Designing an antibody against L-rhamnose mutarotase

The binder covers a largely helical surface of bacterial L-rhamnose mutarotase, where acidic side chains and several arginines surround a loop bearing a tryptophan. It is an antibody Fv, made of heavy and light variable domains. Every structure and outcome here is a computational prediction, and none comes from an experiment.

Target sequence: MKSMSPVGSVLKLRPNCYEEYKRRHDGLWPELADLMRENGINMVIYRFEDFIFCYGTAPSDEMWERVNRHSISQRWNEYMKDVLETDKEGKLIVHRLNQAFCFGDFP

Starting design: VH: EVKLLESGPGLVAPSESLSITCTISGFSLNIGHISWIRQPPGKGLEWLGVISDLGRTRFNSLFKSRLSITRDNSKSQVFLEMDSLQTDDTAMYYCAKHETPPNLGYWGQGTSVTVSS VL: EIVMTQSPKFMSTSIGDRVNITCKATQNIDDLLTWYQQKPGQSPQALIFLATKRSTGVPARFTGSGSGTDFTLTINNVKSEDLADYFCLQAASYPFTFGSGTKLEIK

A model of the two together, with the target as the first chain:
């Protein structure tokens, strides 16, 4: 049985930014897709109102850390700041979620 | 200042193999993704393939069976190998560094390869 | 594969003129299009990235417009130093593909 490291998170869109958010993800940078694929990342994102719910898995916490610290990911996060809410320091506001329930093949 | 420099054989006989080295300097960060591009005399640009910073490759399907791209990050070098050259493989060969947002932002000066008997 | 159709193939113009070069993609590439200039005997150099953003040091007379599938490079007030080949590149998905090029000549 393969051990996977799941992450659930929520971000909030800036007003009227969902269409642009989706456009950018539909045109995900090839280099970012390479980084994610090569580190075994799986990810699905759902929208409700102005909230963006992300669930992803990686083979380990080390793989998540490697992706998250990579300059490509940092450039993507900077690129996304005009469509997602940021704190006073200009960082993306990311709310980590506790997993309430899991059924089936999800970790 | 980011610099890329191609080094290749210049002249290659038909049916032989081509080997070109791209040496990259001027980074404060890792080398990143490197693409290879060629330009036949008087013609447009042809994208050959890419190697990611982790060493994975993708190739243009027209050339895939003849190409190999590898890298040695300790030497800041990327290598293009092409087999079974024919006269229509005569071109200027370039390496280029990817940027994000996506584009080929830094190009080498190119190296001329002539395939002739 | 995304085919980039570039026109015109050749353009002969006079100093001071306005020139338009177009690229059309066979599918949506959002704004992931770059315009390159290649002067005689030189390698390509980026002029415009993200369809509309000038690269560092590029004169304001070069402008890019469009998104989705239709893109235009405009050269205002053409100068003798603008003698070059011009190419578009889509970098939205592998394989990366170039337009066939436009040779700009000065009368």
């Amino acid at each position: 049985m393969k051990s996977m490291s799941p992450v659930g998170s929520v971000l909030k869109l800036r007003p009227n930014c969902y269409e642009e958010y989706k456009r950018r993800h539909d045109g995900l940078w090839p280099e970012l897709a390479d980084l994610m694929r090569e580190n075994g990342i799986n990810m699905v994102i759902y929208r409700f109102e102005d909230f963006i719910f992300c669930y992803g898995t990686a083979p380990s916490d080390e793989m998540w850390e490697r992706v998250n610290r990579h300059s490509i990911s940092q450039r993507w996060n900077e690129y996304m700041k005009d469509v997602l809410e940021t704190d006073k320091e200009g960082k993306l506001i990311v709310h980590r979620l506790n997993q309430a329930f899991c059924f089936g093949d999800f970790p | 200042e980011v610099k890329l420099l191609e080094s290749g054989p210049g002249l290659v006989a038909p049916s032989e193999s081509l080997s070109i080295t791209c040496t990259i300097s001027g980074f404060s960060l890792n080398i990143g993704h490197i693409s290879w591009i060629r330009q036949p005399p008087g013609k447009g640009l042809e994208w050959l393939g890419v190697i990611s910073d982790l060493g994975r490759t993708r190739f243009n399907s027209l050339f895939k069976s003849r190409l190999s791209i590898t890298r040695d990050n300790s030497k800041s070098q990327v290598f293009l190998e092409m087999d079974s050259l024919q006269t229509d493989d005569t071109a200027m060969y370039y390496c280029a560094k990817h940027e994000t947002p996506p584009n080929l932002g830094y190009w080498g000066q190119g190296t001329s390869v002539t395939v002739s008997s | 594969e995304i085919v980039m159709t570039q026109s015109p193939k050749f353009m002969s113009t006079s100093i001071g003129d306005r020139v338009n070069i177009t690229c059309k993609a066979t599918q949506n590439i959002d704004d992931l299009l770059t315009w390159y200039q290649q002067k005689p005997g030189q390698s390509p150099q980026a002029l415009i990235f993200l369809a509309t953003k000038r690269s560092t040091g590029v004169p304001a007379r070069f402008t890019g417009s469009g998104s989705g599938t239709d893109f235009t490079l405009t050269i205002n007030n053409v100068k003798s130093e603008d003698l070059a080949d011009y190419f578009c590149l889509q970098a939205a998905s592998y394989p990366f593909t170039f337009g066939s090029g436009t040779k700009l000549e000065i009368k």

Binder residues carry H: for the heavy chain or L: for the light chain, and target residues have no prefix. Numbering runs sequentially along each chain, without an antibody numbering scheme. Each round changes the baseline, meaning the best design so far.

Problem 1. H:His33 in CDR-H1 lies against Glu31 and hydrogen-bonds to Asp34, while L:Ser93 in CDR-L3 grazes Pro30. What happens with H:H33K and L:S93N?

Solution. The pair ranks far worse and gives no reliable binding pose. Lysine suits the acidic neighbours in charge, but may not reproduce the ring's packing and hydrogen-bond geometry. Either replacement could be responsible.

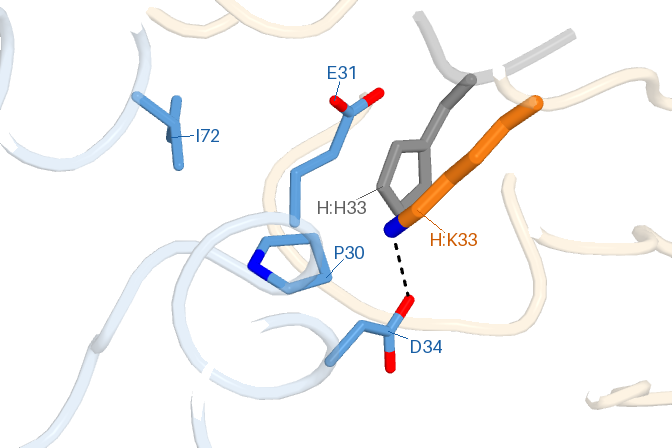
H:H33K near Pro30, Glu31 and Asp34, with the old side chain gray, the new one orange and target residues blue. In every panel, a dashed line is a polar contact in that particular model; the discussion ignores those that don't recur across predictions.

Problem 2. H:Pro102 in CDR-H3 rests on Trp29 and Pro30. L:Tyr94 in CDR-L3 packs against Pro30 and Asp34 and hydrogen-bonds to the latter. How do H:P102H and L:Y94F fare?

Solution. The calculation strongly disfavors them, and the complex cannot be placed with confidence. Phenylalanine lacks the hydrogen-bonding hydroxyl, and histidine gives up proline's rigidity, so both are plausible causes.

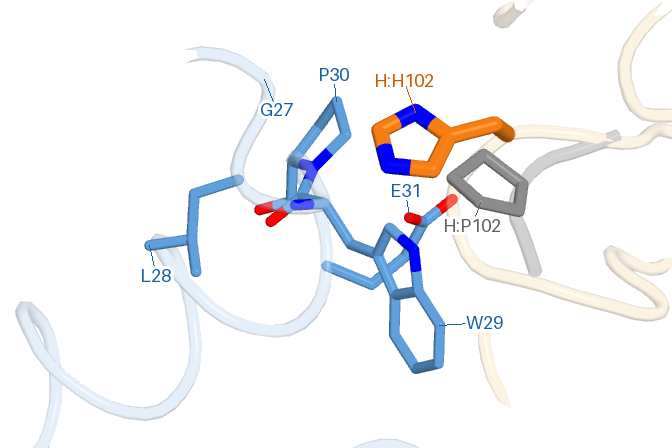
H:P102H overlaid on the baseline pose near Trp29, Pro30 and Glu31.

Problem 3. H:Ser52 in CDR-H2 hydrogen-bonds to Glu38, and L:Tyr94 meets Pro30 and Asp34. What follows from H:S52H with L:Y94W?

Solution. The variant comes out far behind in the prediction, without a dependable pose. Both side chains grow, and either may be too large to keep its predecessor's hydrogen bond.

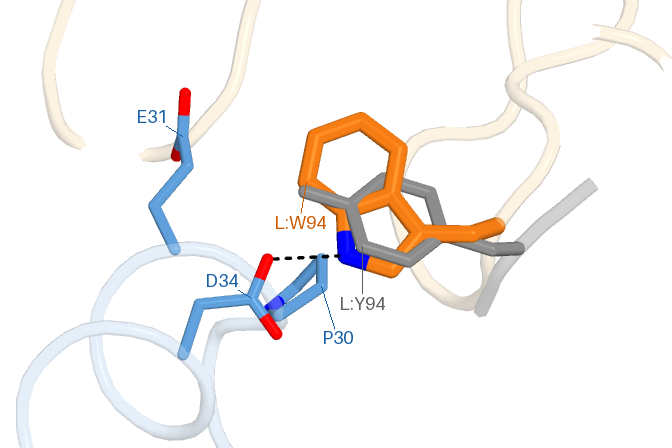
L:Y94W beside Pro30, Glu31 and Asp34.

Problem 4. H:Arg56 in CDR-H2 leans against Glu38. What does H:R56G do?

Solution. The modelled interface improves greatly, and this design becomes the baseline. Glycine hardly reaches Glu38, but contacts appear elsewhere: H:Thr100 with Arg75, H:Pro102 with Glu31 in place of Pro30, and L:Leu32 with Trp29. The arginine showed no salt bridge despite its acidic neighbour. Removing its bulk, or freeing the backbone, probably lets the antibody settle more comfortably.

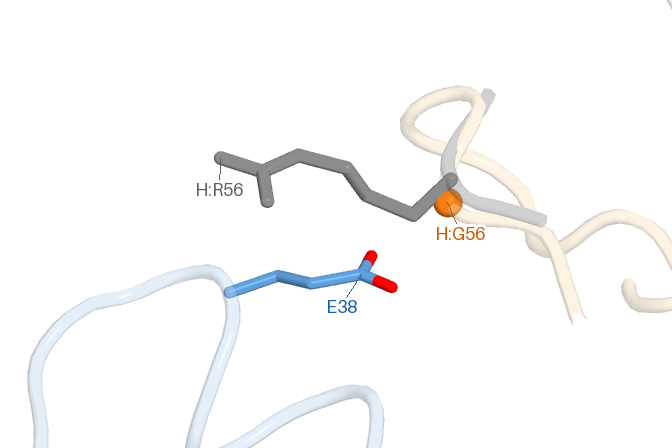
H:R56G next to Glu38.

Problem 5. H:Asp53 in CDR-H2 hydrogen-bonds to His70, while L:Ala92 in CDR-L3 brushes Leu28 and Pro30. How do H:D53N and L:A92D compare with the baseline?

Solution. They are predicted to be very harmful, and no convincing pose emerges. Asparagine may be a poorer partner for His70, or the new aspartate may sit badly beside nonpolar residues.

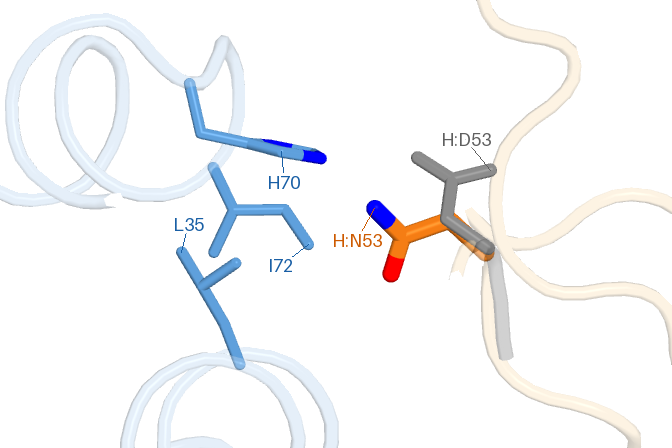
H:D53N overlaid on the baseline pose near Leu35, His70 and Ile72.

Problem 6. H:Leu54 in CDR-H2 lies along Glu38, and H:Pro101 in CDR-H3 sits against Trp29. What is the effect of H:L54I and H:P101A?

Solution. The design ranks much worse and its placement becomes uncertain. Both replacements stay nonpolar, which suggests that shape matters: isoleucine branches nearer the backbone, and alanine loses the ring that stiffens the loop. Their effects cannot be separated.

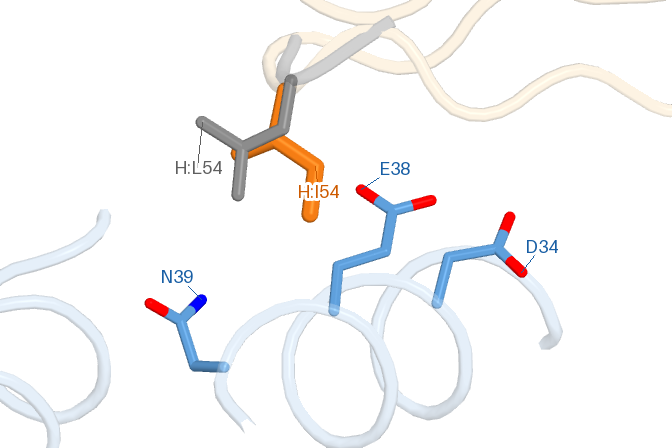
L54I of the heavy chain overlaid on the baseline pose near Asp34, Glu38 and Asn39.

Problem 7. H:Thr100 in CDR-H3 touches Trp29, Glu31, Ile72 and Arg75. L:Asp30 in CDR-L1 packs against Arg23 and forms a salt bridge with it. Where do H:T100S and L:D30E leave the design?

Solution. It comes out ahead in the prediction, and both replacements are carried forward. H:Ser100 keeps Trp29 and Arg75, drops Glu31 and Ile72, and makes a backbone hydrogen bond to Arg75. L:Glu30 preserves the Arg23 contacts. Losing a methyl group may ease the loop's approach, or glutamate may reach its partner more easily.

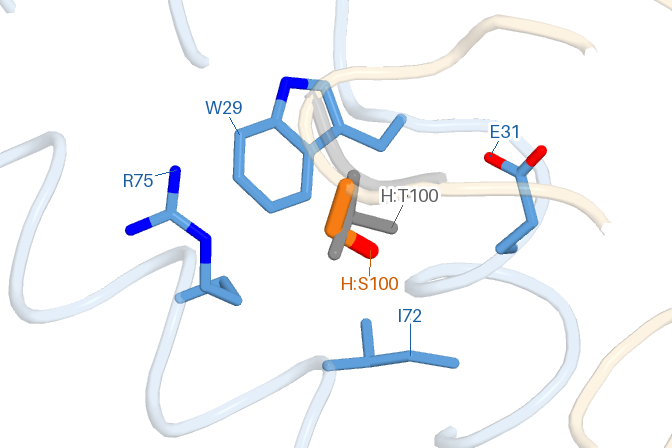
H:T100S among Trp29, Glu31, Ile72 and Arg75.

Problem 8. In CDR-H1, H:Asn30 hydrogen-bonds to Ser71, and H:His33 engages Glu31 and Asp34. What comes of H:N30Y with H:H33K?

Solution. The modelled interface deteriorates sharply, leaving no trustworthy pose. Tyrosine may be too bulky beside Ser71. Lysine at H:33 has now fared badly with different partners, which casts suspicion on it without isolating it.

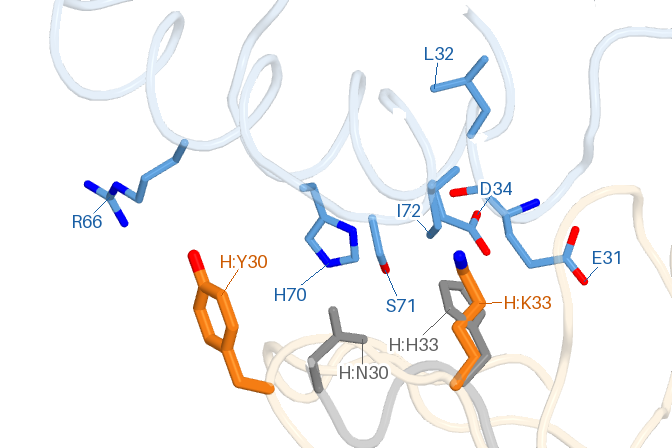
H:H33K and H:N30Y overlaid on the baseline pose near Glu31, Asp34, His70 and Ser71.

Problem 9. H:Leu29 in CDR-H1 rests against Ser71, and L:Tyr94 contacts Pro30 and Asp34. How does the prediction respond to H:L29Y and L:Y94K?

Solution. It strongly disfavors the pair and settles on no clear pose. Lysine could in principle pair with Asp34, but offers Pro30 no flat ring. The larger residue at H:29 may also distort its loop.

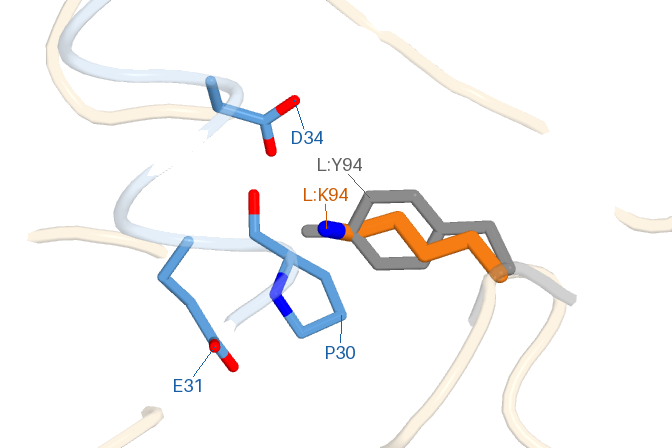
L:Y94K overlaid on the baseline pose near Pro30, Glu31 and Asp34.

Problem 10. H:His98 in CDR-H3 packs against Glu31 and hydrogen-bonds to it, while L:Leu32 in CDR-L1 touches Trp29. What results from H:H98Y and L:L32V?

Solution. The variant falls far behind in the prediction, with no credible pose. Tyrosine may overshoot Glu31, and the shorter valine may fall short of Trp29.

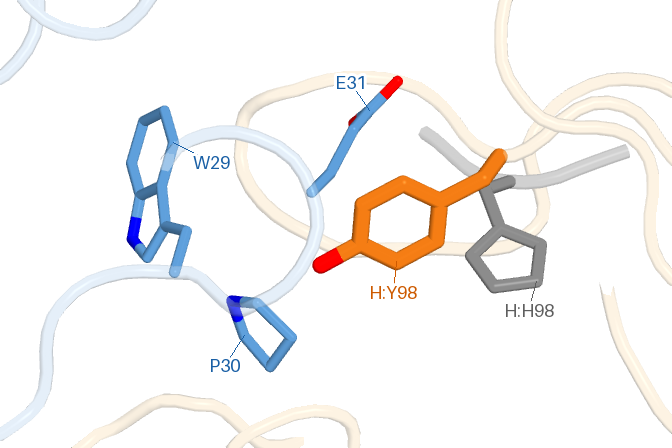
H:H98Y beside Trp29, Pro30 and Glu31.

Problem 11. H:Asn103 in CDR-H3 has no lasting contact with the target, and L:Glu30 lies against Arg23 in a salt bridge. What do H:N103A and L:E30F bring?

Solution. The calculation favors them, and both join the baseline. L:Phe30 leaves Arg23 to lie on Asp26 and Gly27, while H:Pro102 loses Glu31. Glycine's exposed backbone plausibly offers a ring a flat resting place. H:Ala103 also stays clear of the target, but could help indirectly through loop shape, so the credit is uncertain.

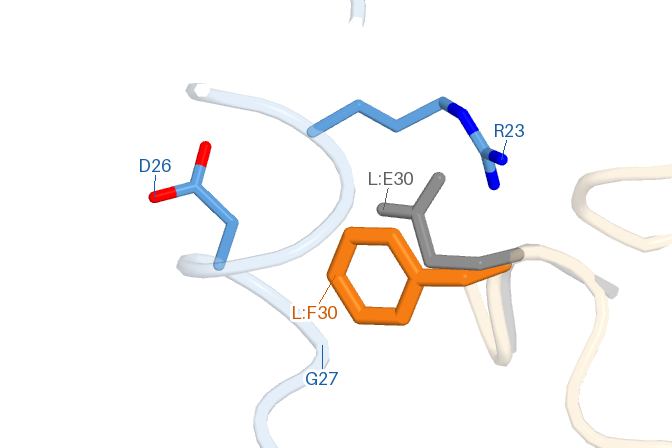
L:E30F near Arg23, Asp26 and Gly27.

Problem 12. H:Pro101 sits against Trp29, and L:Phe30 covers Asp26 and Gly27. How do H:P101W and L:F30E rank?

Solution. They rank worse. H:Trp101 reaches both Trp29 and Tyr79, but L:Glu30 only skims Arg23 and Gly27. H:Ser100 loses its packing and hydrogen bond with Arg75, which now bonds to the backbone of H:Glu99. H:Asn30 gains contact with His70 and a hydrogen bond to the Ser71 backbone. These gains apparently do not repay the shifted CDR-H3 contacts, the lost phenylalanine, or both.

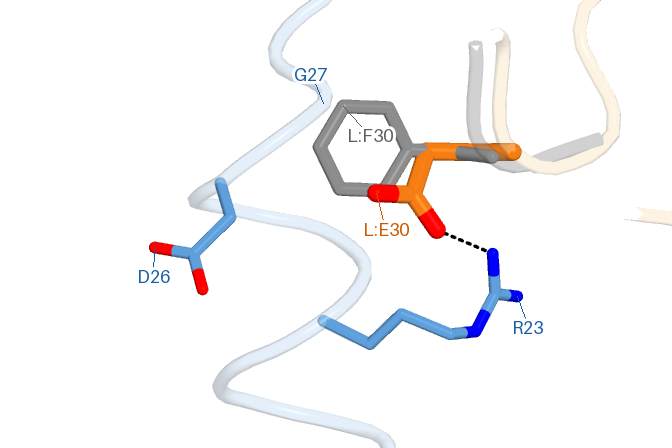
L:F30E near Arg23, Asp26 and Gly27.

Problem 13. H:Leu54 lies along Glu38, and L:Tyr94 spans Pro30 and Asp34. What happens with H:L54H and L:Y94N?

Solution. The pair is predicted to be very harmful. H:His54 keeps the Glu38 packing and adds a hydrogen bond, but L:Asn94 loses steady contact with the target. H:Ser100 and H:Pro102 leave Trp29, and the backbone bond from H:Ser100 to Arg75 disappears. Meanwhile H:Pro101 meets Glu31, L:Leu50 meets Trp29, and L:Asp31 hydrogen-bonds to Tyr79. The antibody seems to shift, perhaps because asparagine is too short to anchor it.

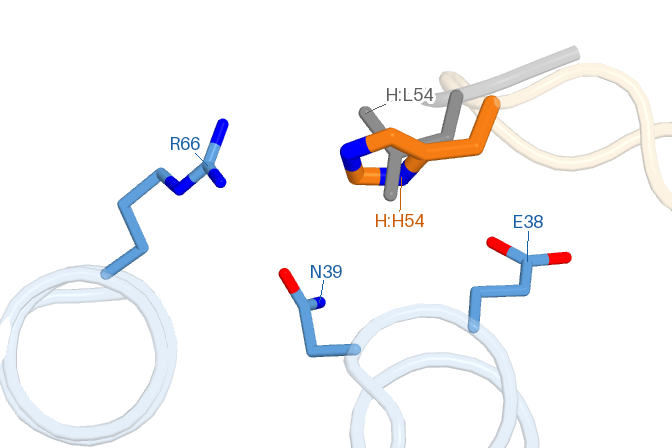
H:L54H near Glu38, Asn39 and Arg66.

Problem 14. H:Asp53 hydrogen-bonds to His70, and L:Ala92 lightly touches Pro30. What is the outcome of H:D53L with L:A92P?

Solution. The design ranks far worse. H:Leu53 cannot make the side-chain hydrogen bond and holds no steady target contact, while L:Pro92 still just grazes Pro30. The lost bond is the visible explanation, though proline could also strain CDR-L3.

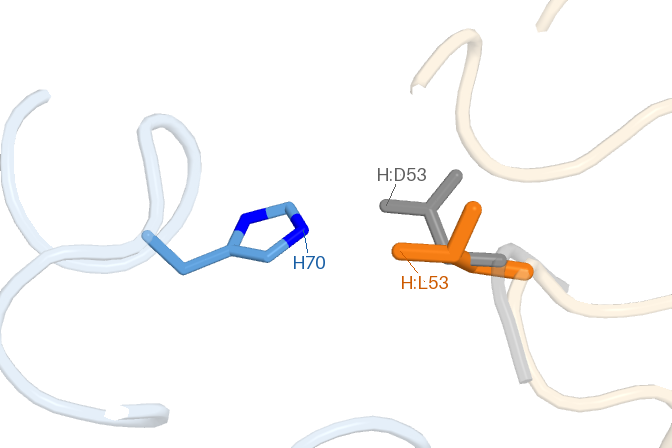
H:D53L next to His70.

Problem 15. H:Gly56 scarcely touches Glu38, and L:Phe30 rests on Asp26 and Gly27. How do H:G56R and L:F30D fare?

Solution. The modelled interface deteriorates severely, and no reliable pose remains. The result agrees with round 4, where removing this arginine helped, and the ring at L:30 is lost too. Both residues were present in the starting design, however, so the contacts do not fully explain the loss of the pose.

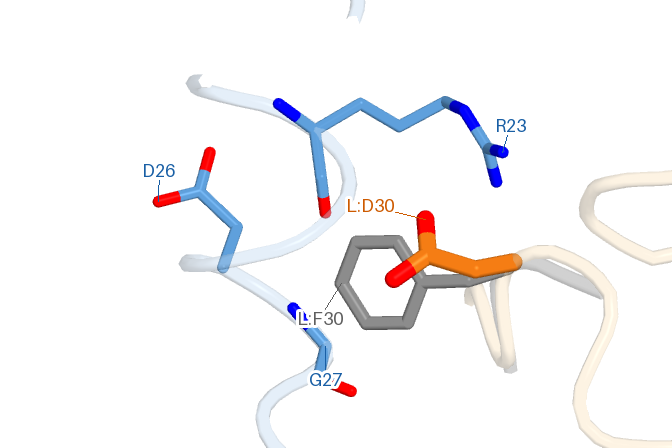
L:F30D overlaid on the baseline pose near Arg23, Asp26 and Gly27.

Problem 16. L:Tyr94 packs against Pro30 and Asp34 and hydrogen-bonds to Asp34. What does L:Y94I do?

Solution. It is strongly disfavored by the calculation, with no convincing pose. Here the replacement stands alone, so the loss belongs to this position. Together with the phenylalanine, tryptophan, lysine and asparagine variants, it suggests that the site needs both tyrosine's ring and its well-placed hydroxyl.

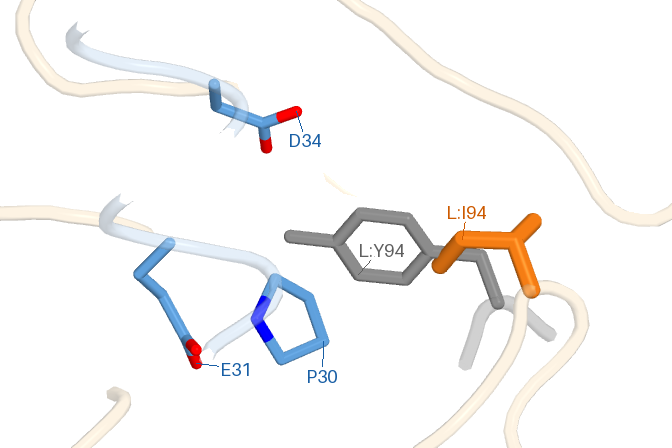
L:Y94I beside Pro30, Glu31 and Asp34.

The best design overall comes from round 11. It carries H:R56G, H:T100S, H:N103A and L:D30F, ranks far better than the start, and has a confidently predicted interface.

Final design: VH: EVKLLESGPGLVAPSESLSITCTISGFSLNIGHISWIRQPPGKGLEWLGVISDLGGTRFNSLFKSRLSITRDNSKSQVFLEMDSLQTDDTAMYYCAKHESPPALGYWGQGTSVTVSS VL: EIVMTQSPKFMSTSIGDRVNITCKATQNIFDLLTWYQQKPGQSPQALIFLATKRSTGVPARFTGSGSGTDFTLTINNVKSEDLADYFCLQAASYPFTFGSGTKLEIK

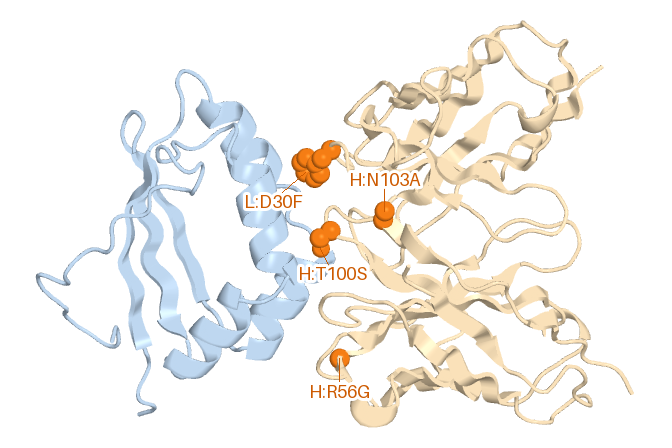
The whole final complex, with the target pale blue, the binder pale orange and side chains that differ from the start as orange spheres.

The predictions favor a binder that meets the target's acidic helix with well-fitted hydrogen-bonding groups: L:Tyr94 and H:His33 at Asp34, H:His98 at Glu31, and a small H:Ser52 at Glu38, with H:Leu54 alongside. H:Asp53 and H:Asn30 provide polar partners for His70 and Ser71. In the final model, H:Arg58 forms a salt bridge with Asp34, though it remains near the like-charged Arg37, and L:Asp31 pairs with Arg23.

Around the tryptophan loop, the predictions favor compact, close packing. H:Ser100, H:Pro101 and H:Pro102 sit against Trp29, with H:Ser100 also holding Arg75. L:Tyr94 and L:Phe96 cover Pro30, L:Phe30 and L:Leu32 cover Gly27, and L:Leu50 meets Tyr79.

The firmest predicted preferences, each tested alone, are glycine over arginine at H:56 and tyrosine over isoleucine at L:94. The rest are inferred from paired replacements or from contacts. On that evidence, the calculation argues against swapping fitted rings for lysine merely to match the acidic surface, enlarging residues that already hydrogen-bond, or replacing the CDR-H3 prolines.